# Designing a minibinder for a SWIM zinc finger protein

The target is a SWIM zinc finger family protein from Chloroflexota.

Target sequence: MKPTDIKRLQKRSRVMRVTRVTPTTLVVYSRSNPQLQHIVTIEWDRRAGIRARCTCPWAQHGGAACSHVLAALNFLAAEKHRTISFWLNVDDARRQKHRVLTLRAGDGDVFITSRPADEEKAS

Starting binder sequence: SSEEEEEELKREFREFLRRAKREFRRRGLGRSDLHEFMFEVVDEFAREVGGVDEDDLMERAQEKYYDIMYNIVMS

Computed backbone of the complex, before any changes:
């Protein structure tokens, strides 16, 4: 995956509808097909690590971070009034001068930075 | 928009993938390259068919077409 690919997934993830089922399980709705739903499970581990699972075909074939996982994480961040960004290169994430979390995946880690949400989102 | 249009797009994508499989093999690519190759294939397909939003097609690929893509390209 190229750095531009994660940014395309990030952009898409910000417009996907998400609902919470439990503290760790979320449903993400396809934007292109509203009848299609994906179940995402988020698990925090120690030392700022995150693990995620998704029922989509991308994740079934070992995808690092599908747009559905990113959308679920956006939703959880928004509950705490934060906006997050995703990076493939840890140095790029560190340049943002914010705390860095790691989304751990079998085919490569994704780095996460968060910042206070924009005023229009923090009603 | 219609279910018939979606099935037509899906059918066209399968045909495109059979050509892409030959390129995948010719480049000597493997499983570790598949996700990056998928982005290339989706972008090339979007340009070939025209009238399709590239970001929308990428979402469809992740949600529906990736099984087809995996099965065709990796077989």
């Amino acid at each position: 995956m190229k750095p531009t690919d994660i940014k395309r997934l990030q952009k898409r993830s910000r417009v996907m509808r998400v609902t919470r089922v439990t503290p760790t399980t979320l449903v993400v709705y396809s934007r292109s097909n509203p009848q299609l739903q994906h179940i995402v499970t988020i698990e925090w581990d120690r030392r700022a690590g995150i693990r995620a699972r998704c029922t989509c075909p991308w994740a079934q074939h070992g995808g690092a971070a599908c747009s559905h996982v990113l959308a679920a994480l956006n939703f959880l961040a928004a509950e705490k009034h934060r906006t997050i960004s995703f990076w493939l290169n840890v140095d790029d994430a560190r340049r943002q001068k914010h705390r860095v979390l790691t989304l751990r995946a079998g085919d490569g880690d994704v780095f996460i930075t968060s910042r206070p949400a924009d005023e229009e989102k923090a009603s | 928009s219609s279910e018939e249009e979606e099935e037509e797009l899906k059918r066209e994508f399968r045909e495109f993938l059979r050509r892409a499989k030959r390129e995948f093999r010719r480049r000597g690519l493997g499983r570790s390259d598949l996700h990056e190759f998928m982005f290339e294939v989706v972008d090339e397909f979007a340009r070939e068919v025209g009238g399709v939003d590239e970001d929308d097609l990428m979402e469809r690929a992740q949600e529906k077409y990736y099984d087809i893509m995996y099965n065709i390209v990796m077989s």

Every structure and outcome here is computed, and none comes from a binding measurement.

## The middle of binder helix 3

Q: What does Q62L, an amide-to-hydrocarbon substitution in binder helix 3, do?

A: The variant is inferior to the starting design by the score. Binder Gln62 rests against target Trp58, shares a backbone hydrogen bond with it, and also hydrogen-bonds to target Ser67. With leucine, the binder cannot be placed reliably, which suggests that this site needs a polar side chain.

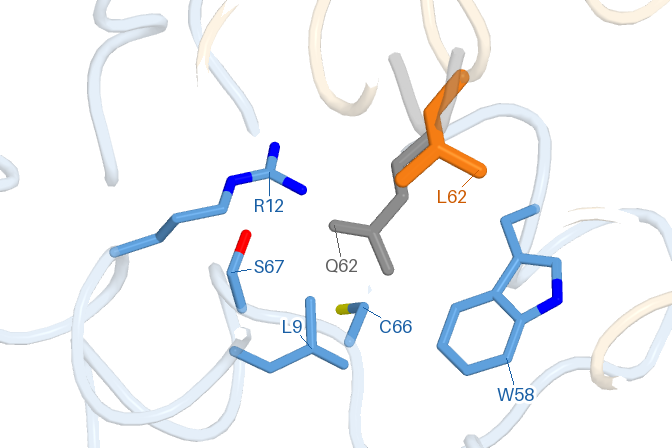
Q62L near target Trp58, Cys66 and Ser67, with the old side chain gray, the new one orange and target residues blue. Here and below, any dashes link polar atoms that lie close in one sampled model; the discussion ignores those that don't recur across predictions.

Q: How does K64R, which keeps a positive charge in helix 3, fare?

A: It comes out ahead in the prediction and becomes the working design. Binder Lys64 lies against target Asn33 and Leu36. Arginine keeps the Leu36 contact and trades Asn33 for a hydrogen bond to target Ser32. That bond, well suited to a guanidinium group, may explain the gain, even though binder Asp55 loses its salt bridge to target Arg8.

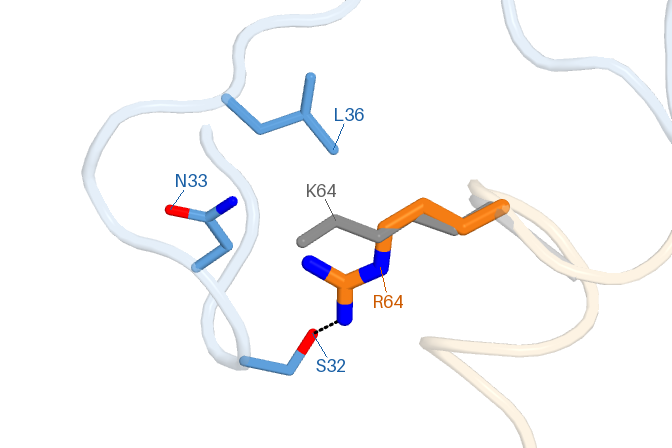
K64R beside target Ser32, Asn33 and Leu36.

## The polar side chains of helices 2 and 3

Q: What happens when D43W/D67Y puts aromatic rings in helices 2 and 3?

A: The variant falls far behind the working design in the prediction. Binder Asp43 forms a salt bridge with target Arg8, and binder Asp67 touches target Pro57. With the rings in place, no dependable complex emerges. Lost charge or added bulk could be responsible, at either position.

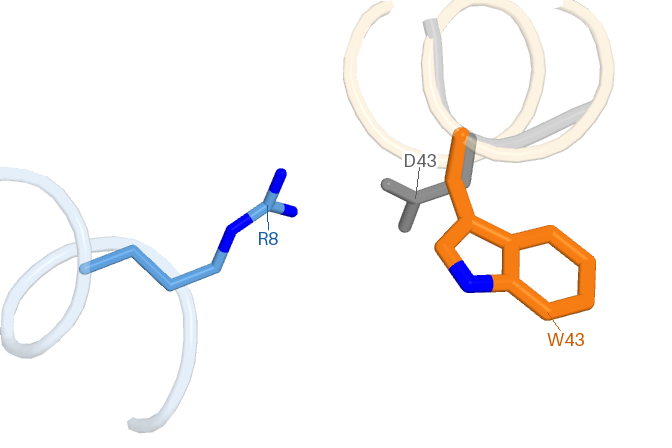
D43W near target Arg8, with the variant overlaid on the earlier design's pose.

Q: What about R31E/E59R, a pair of charge reversals in helices 2 and 3?

A: In silico, it underperforms by a wide margin. Binder Arg31 only grazes target His61. Binder Glu59, however, forms a salt bridge with target Arg12 and hydrogen-bonds to the target loop of Ser30, Arg31 and Ser32. The variant's placement is uncertain, and this pair alone cannot show which substitution matters.

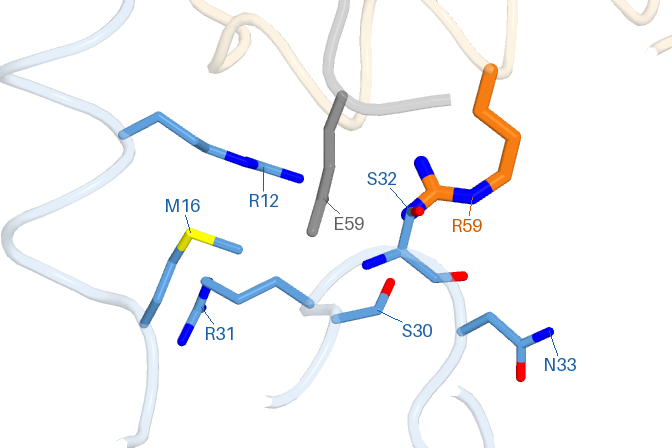
E59R superimposed on the earlier pose, near target Arg12, Met16 and Ser30 through Asn33.

Q: How does shortening an acid in helix 3, with E63D, affect the design?

A: By the score, the result is far inferior. Binder Glu63 hydrogen-bonds to target Ser30, His38 and His68 and leans on target Leu36. Aspartate keeps the charge but yields no trustworthy binding arrangement. Being a methylene shorter, it probably cannot reach the same partners.

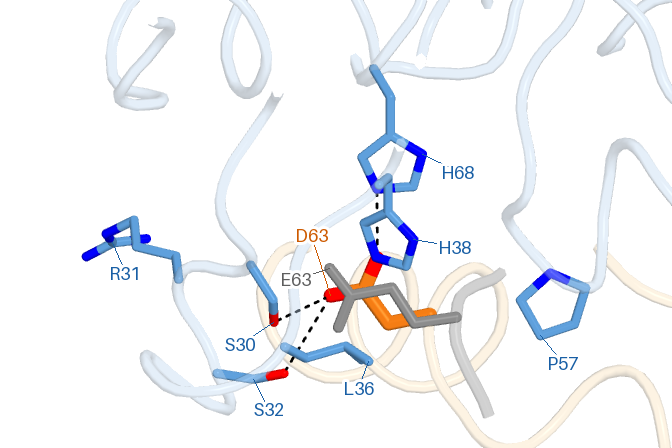
E63D among target Ser30, Leu36, His38 and His68.

Q: What does E59R do on its own?

A: It underperforms heavily in silico, so it needs no help from R31E to undermine the design. The binder again has no reliable position. A likely reason is that arginine faces a like charge in target Arg12 and cannot accept hydrogen bonds from the loop as glutamate does.

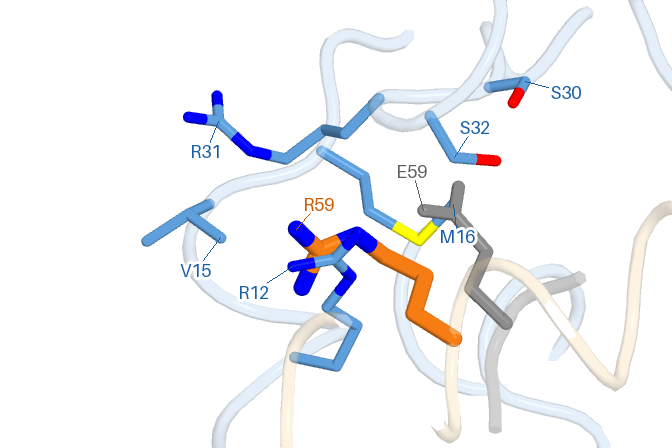
E59R laid onto the earlier pose beside target Arg12, Val15, Met16 and Ser30 through Ser32.

Q: How does H35M/Q62M, with methionines in helices 2 and 3, compare?

A: The prediction puts it far behind. Binder His35 contacts target Trp58 and Gly62 and hydrogen-bonds to target Asp107 and the Trp58 backbone, while binder Gln62 bonds to target Ser67. Methionine is a poor hydrogen-bonding partner, and the modelled complex becomes uncertain. This fits the Q62L result, although either substitution could contribute.

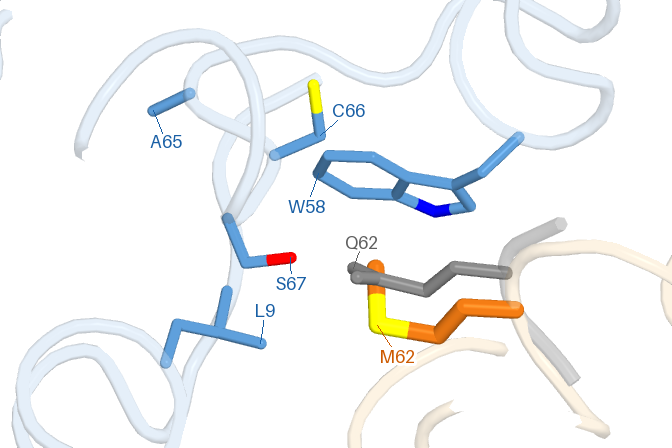
Q62M with target Leu9, Trp58, Cys66 and Ser67.

Q: What follows from D67Q, which replaces a helix 3 acid with a longer amide?

A: This variant is greatly inferior by the score and has no convincing placement. In the working design, binder Asp67 simply touches target Pro57, which hardly explains so large an effect. Its hydrogen bond to target His61 in the starting design hints that a short acid suits this spot.

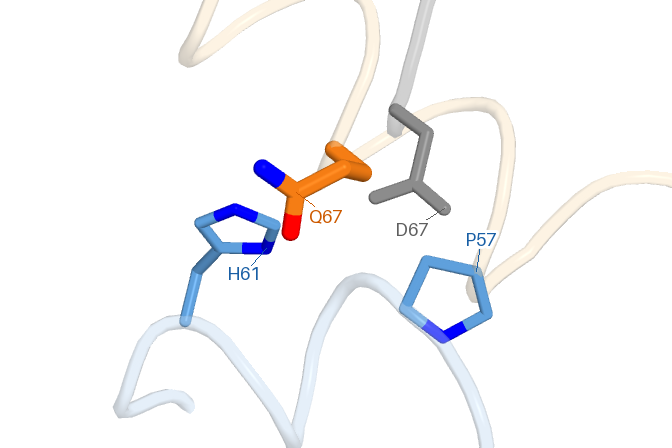
D67Q overlaid on the earlier pose, next to target Pro57 and His61.

Q: Where does D43K/E63F, spanning helices 2 and 3, land?

A: It lands far behind in the prediction, with no well-defined complex. Lysine puts a positive charge where binder Asp43 pairs with target Arg8, and phenylalanine cannot supply the side-chain hydrogen bonds of binder Glu63. Both are plausible causes, and this variant does not separate them.

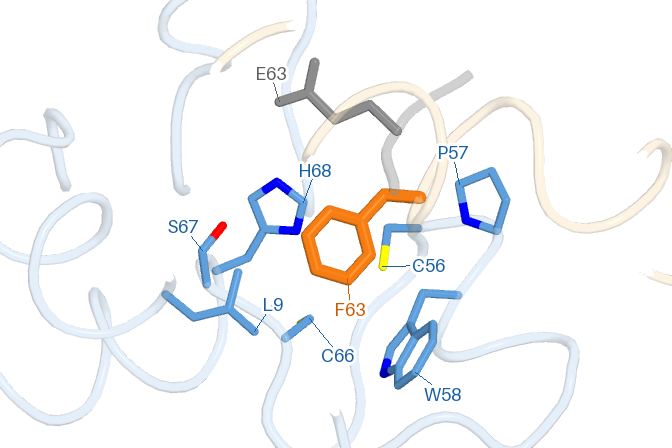
E63F near target Pro57, Trp58, Ser67 and His68.

Q: How does lysine do at binder position 59, in E59K?

A: It underperforms sharply in silico, and its position on the target is unresolved. Lysine is slimmer than arginine but also positive. Their shared outcome points to a mismatch with target Arg12 and the neighbouring loop, both of which glutamate complements.

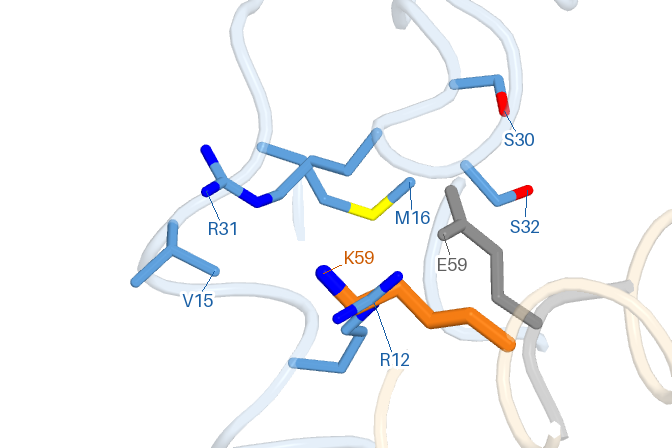
E59K on the earlier pose, with target Arg12, Met16 and Ser30 through Ser32.

Q: What if D55E/E63D lengthens one helix 3 acid and shortens another?

A: The variant is inferior by the score. Binder Asp55 forms a salt bridge with target Lys11, and binder Glu63 reaches target Ser30, His38 and His68. The setback is smaller than with E63D alone, so D55E may compensate in part, but the modelled complex is too uncertain to show how.

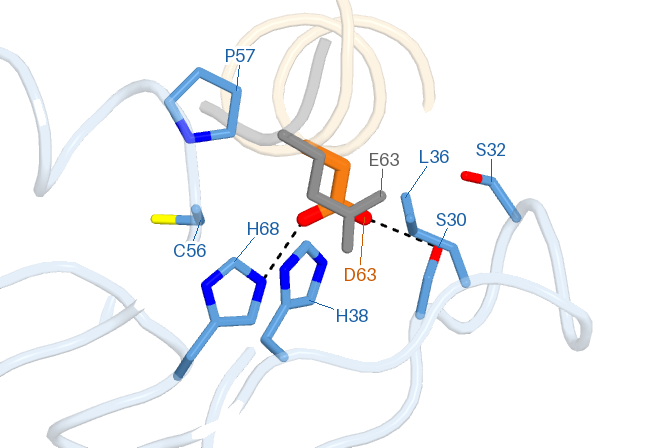
E63D from the paired variant, near target Ser30, Leu36, His38 and His68.

## The surface around target Trp58

Q: What is the effect of Y66H, a smaller ring in helix 3?

A: It comes out far behind the working design, which still carries only K64R, in the prediction. Binder Tyr66 sits against target Pro57, Trp58 and His61. With histidine there is no reliable fit, perhaps because a small polar ring covers this patch of target rings poorly.

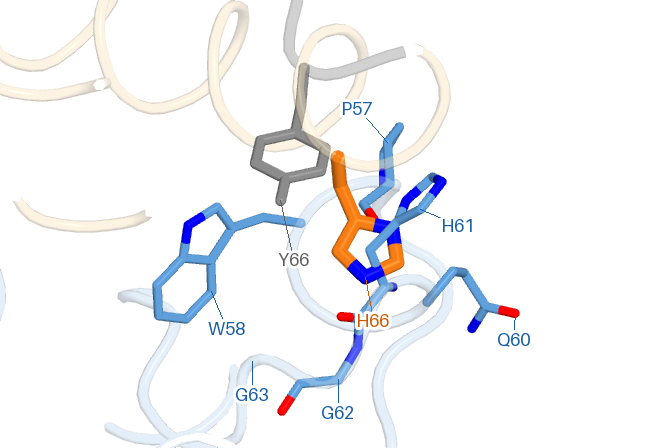
Y66H superimposed on the earlier pose, near target Pro57, Trp58 and His61.

Q: What is the effect of Y66F, which removes the hydroxyl at the same position?

A: It strongly outperforms the working design in silico and is carried forward with K64R. Binder Phe66 keeps the contacts with target Pro57, Trp58 and His61. Elsewhere, binder His35 loses its hydrogen bond to target Asp107 but gains one to the target Gly63 backbone and a contact with His61, and binder Met58 now touches target Arg8. The ring's partners are unchanged, so the gain may reflect these adjustments or the easier burial of a nonpolar ring, which would also fit Y66H.

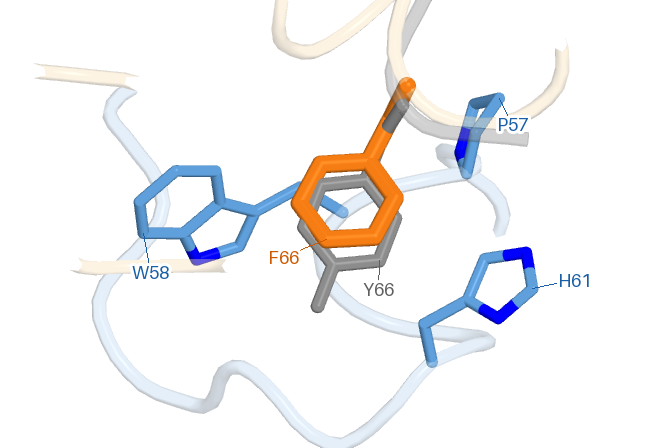
Y66F against target Pro57, Trp58 and His61.

Q: How does E36S/M58L, in helices 2 and 3 respectively, turn out?

A: It is superior by the score, and both substitutions join the working design. Binder Glu36 only brushes target Met1 and Lys2, whereas serine hydrogen-bonds to the Met1 backbone. Binder Met58 contacts target Arg8, Leu9 and Trp58, and leucine retains Arg8 and Leu9. The new hydrogen bond or leucine's lower flexibility might help, but neither substitution is tested alone.

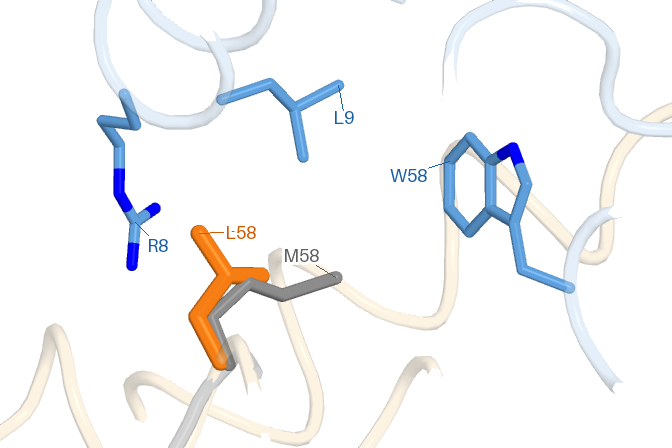
M58L beside target Arg8, Leu9 and Trp58.

## Positions outside the contact surface

Q: What comes of E12R/I68E, which alters charges in helices 1 and 3?

A: The pair underperforms in silico. Neither binder position holds a lasting contact with the target before or after, although binder Glu63 stops packing against target His68. The effect may be indirect, and the contacts do not reveal its source.

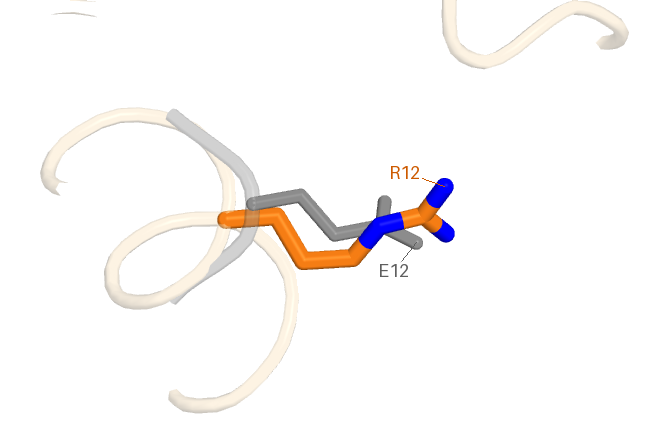
E12R, with no target residue close enough to draw.

Q: Where does F16H, a more polar ring in helix 1, leave things?

A: It is about level in the prediction, and the working design keeps Phe16. Neither ring steadily engages the target, which is consistent with the lack of change.

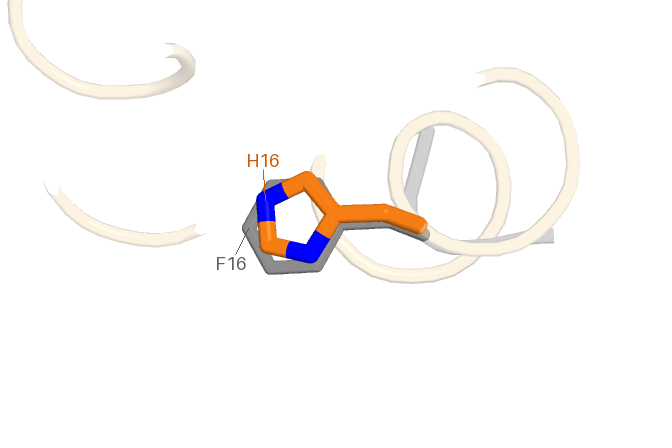
F16H, with no target residue near enough to be shown.

## Helix 3 opposite target Arg8 and Arg12

Q: How does L58F, which enlarges a hydrophobic side chain, perform?

A: By the score, it is inferior. Like binder Leu58, phenylalanine contacts target Arg8 and Leu9. Around it, binder Phe39 exchanges target Met1 for Arg8, and binder Gln62 picks up a contact with target His68. The rigid ring may displace neighbours that an aliphatic chain accommodates.

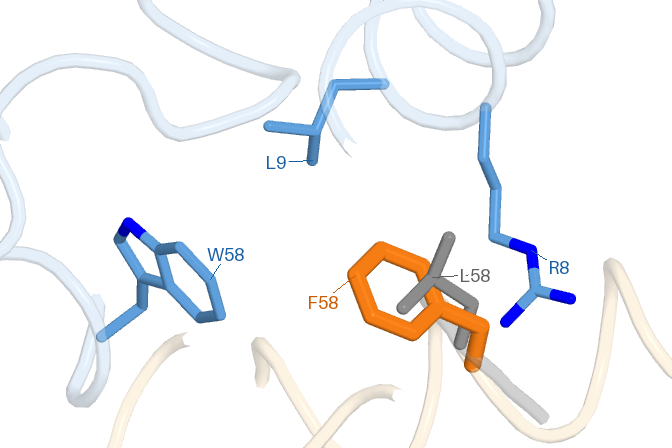
L58F next to target Arg8, Leu9 and Trp58.

Q: What does an uncharged side chain do at binder position 59, in E59L?

A: It comes out behind in the prediction. Leucine still touches target Met16 and Arg31, but gives up glutamate's salt bridge to target Arg12 and its hydrogen bonds to the loop. Binder Arg64 also loses its bond to target Ser32. The penalty is milder than for arginine or lysine, plausibly because leucine removes an attraction without adding repulsion.

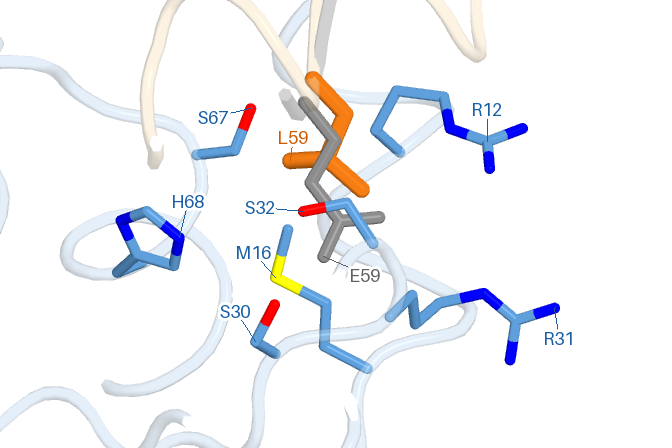
E59L among target Arg12, Met16 and Ser30 through Ser32.

## The interface as a whole

The best design carries E36S/M58L/K64R/Y66F. It is far superior to the starting design by the score, and its interface is predicted with confidence.

Final binder sequence: SSEEEEEELKREFREFLRRAKREFRRRGLGRSDLHSFMFEVVDEFAREVGGVDEDDLLERAQERYFDIMYNIVMS

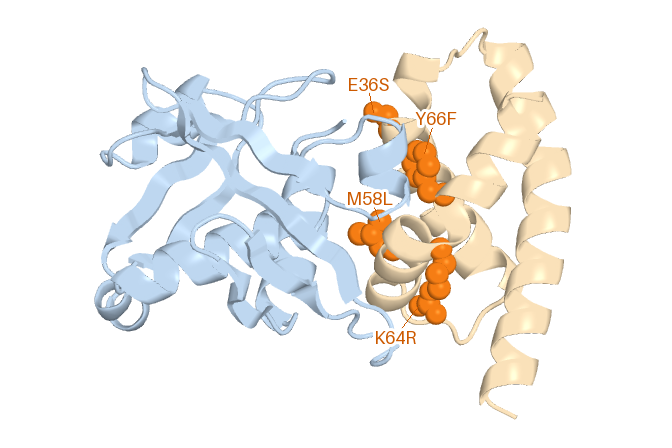
The final complex, with the target pale blue, the binder pale orange and the side chains of E36S/M58L/K64R/Y66F as orange spheres.

The predictions favor a binder whose helices 2 and 3 meet the target's basic helix with acids: Asp43 for target Arg8, Asp55 for Lys11, and Asp56 and Glu59 for Arg12. They also favor polar side chains of suitable reach: binder Glu59 and Arg64 at the target's Ser30 to Ser32 loop, Gln62 at target Ser67, Glu63 at target His38 and His68, and Asp67 at target Pro57 and His61.

Around target Trp58, the preferred model has hydrophobic binder residues Met38, Phe39 and Phe66, with binder His35 bonding to the target backbone. Phenylalanine is strongly favored over tyrosine or histidine at binder position 66, while binder Ser36 and Leu58 are supported as a pair.

The predictions argue against a positive charge or leucine at binder position 59, a hydrophobic replacement at 62, a shorter acid at 63, glutamine at 67 and phenylalanine at 58.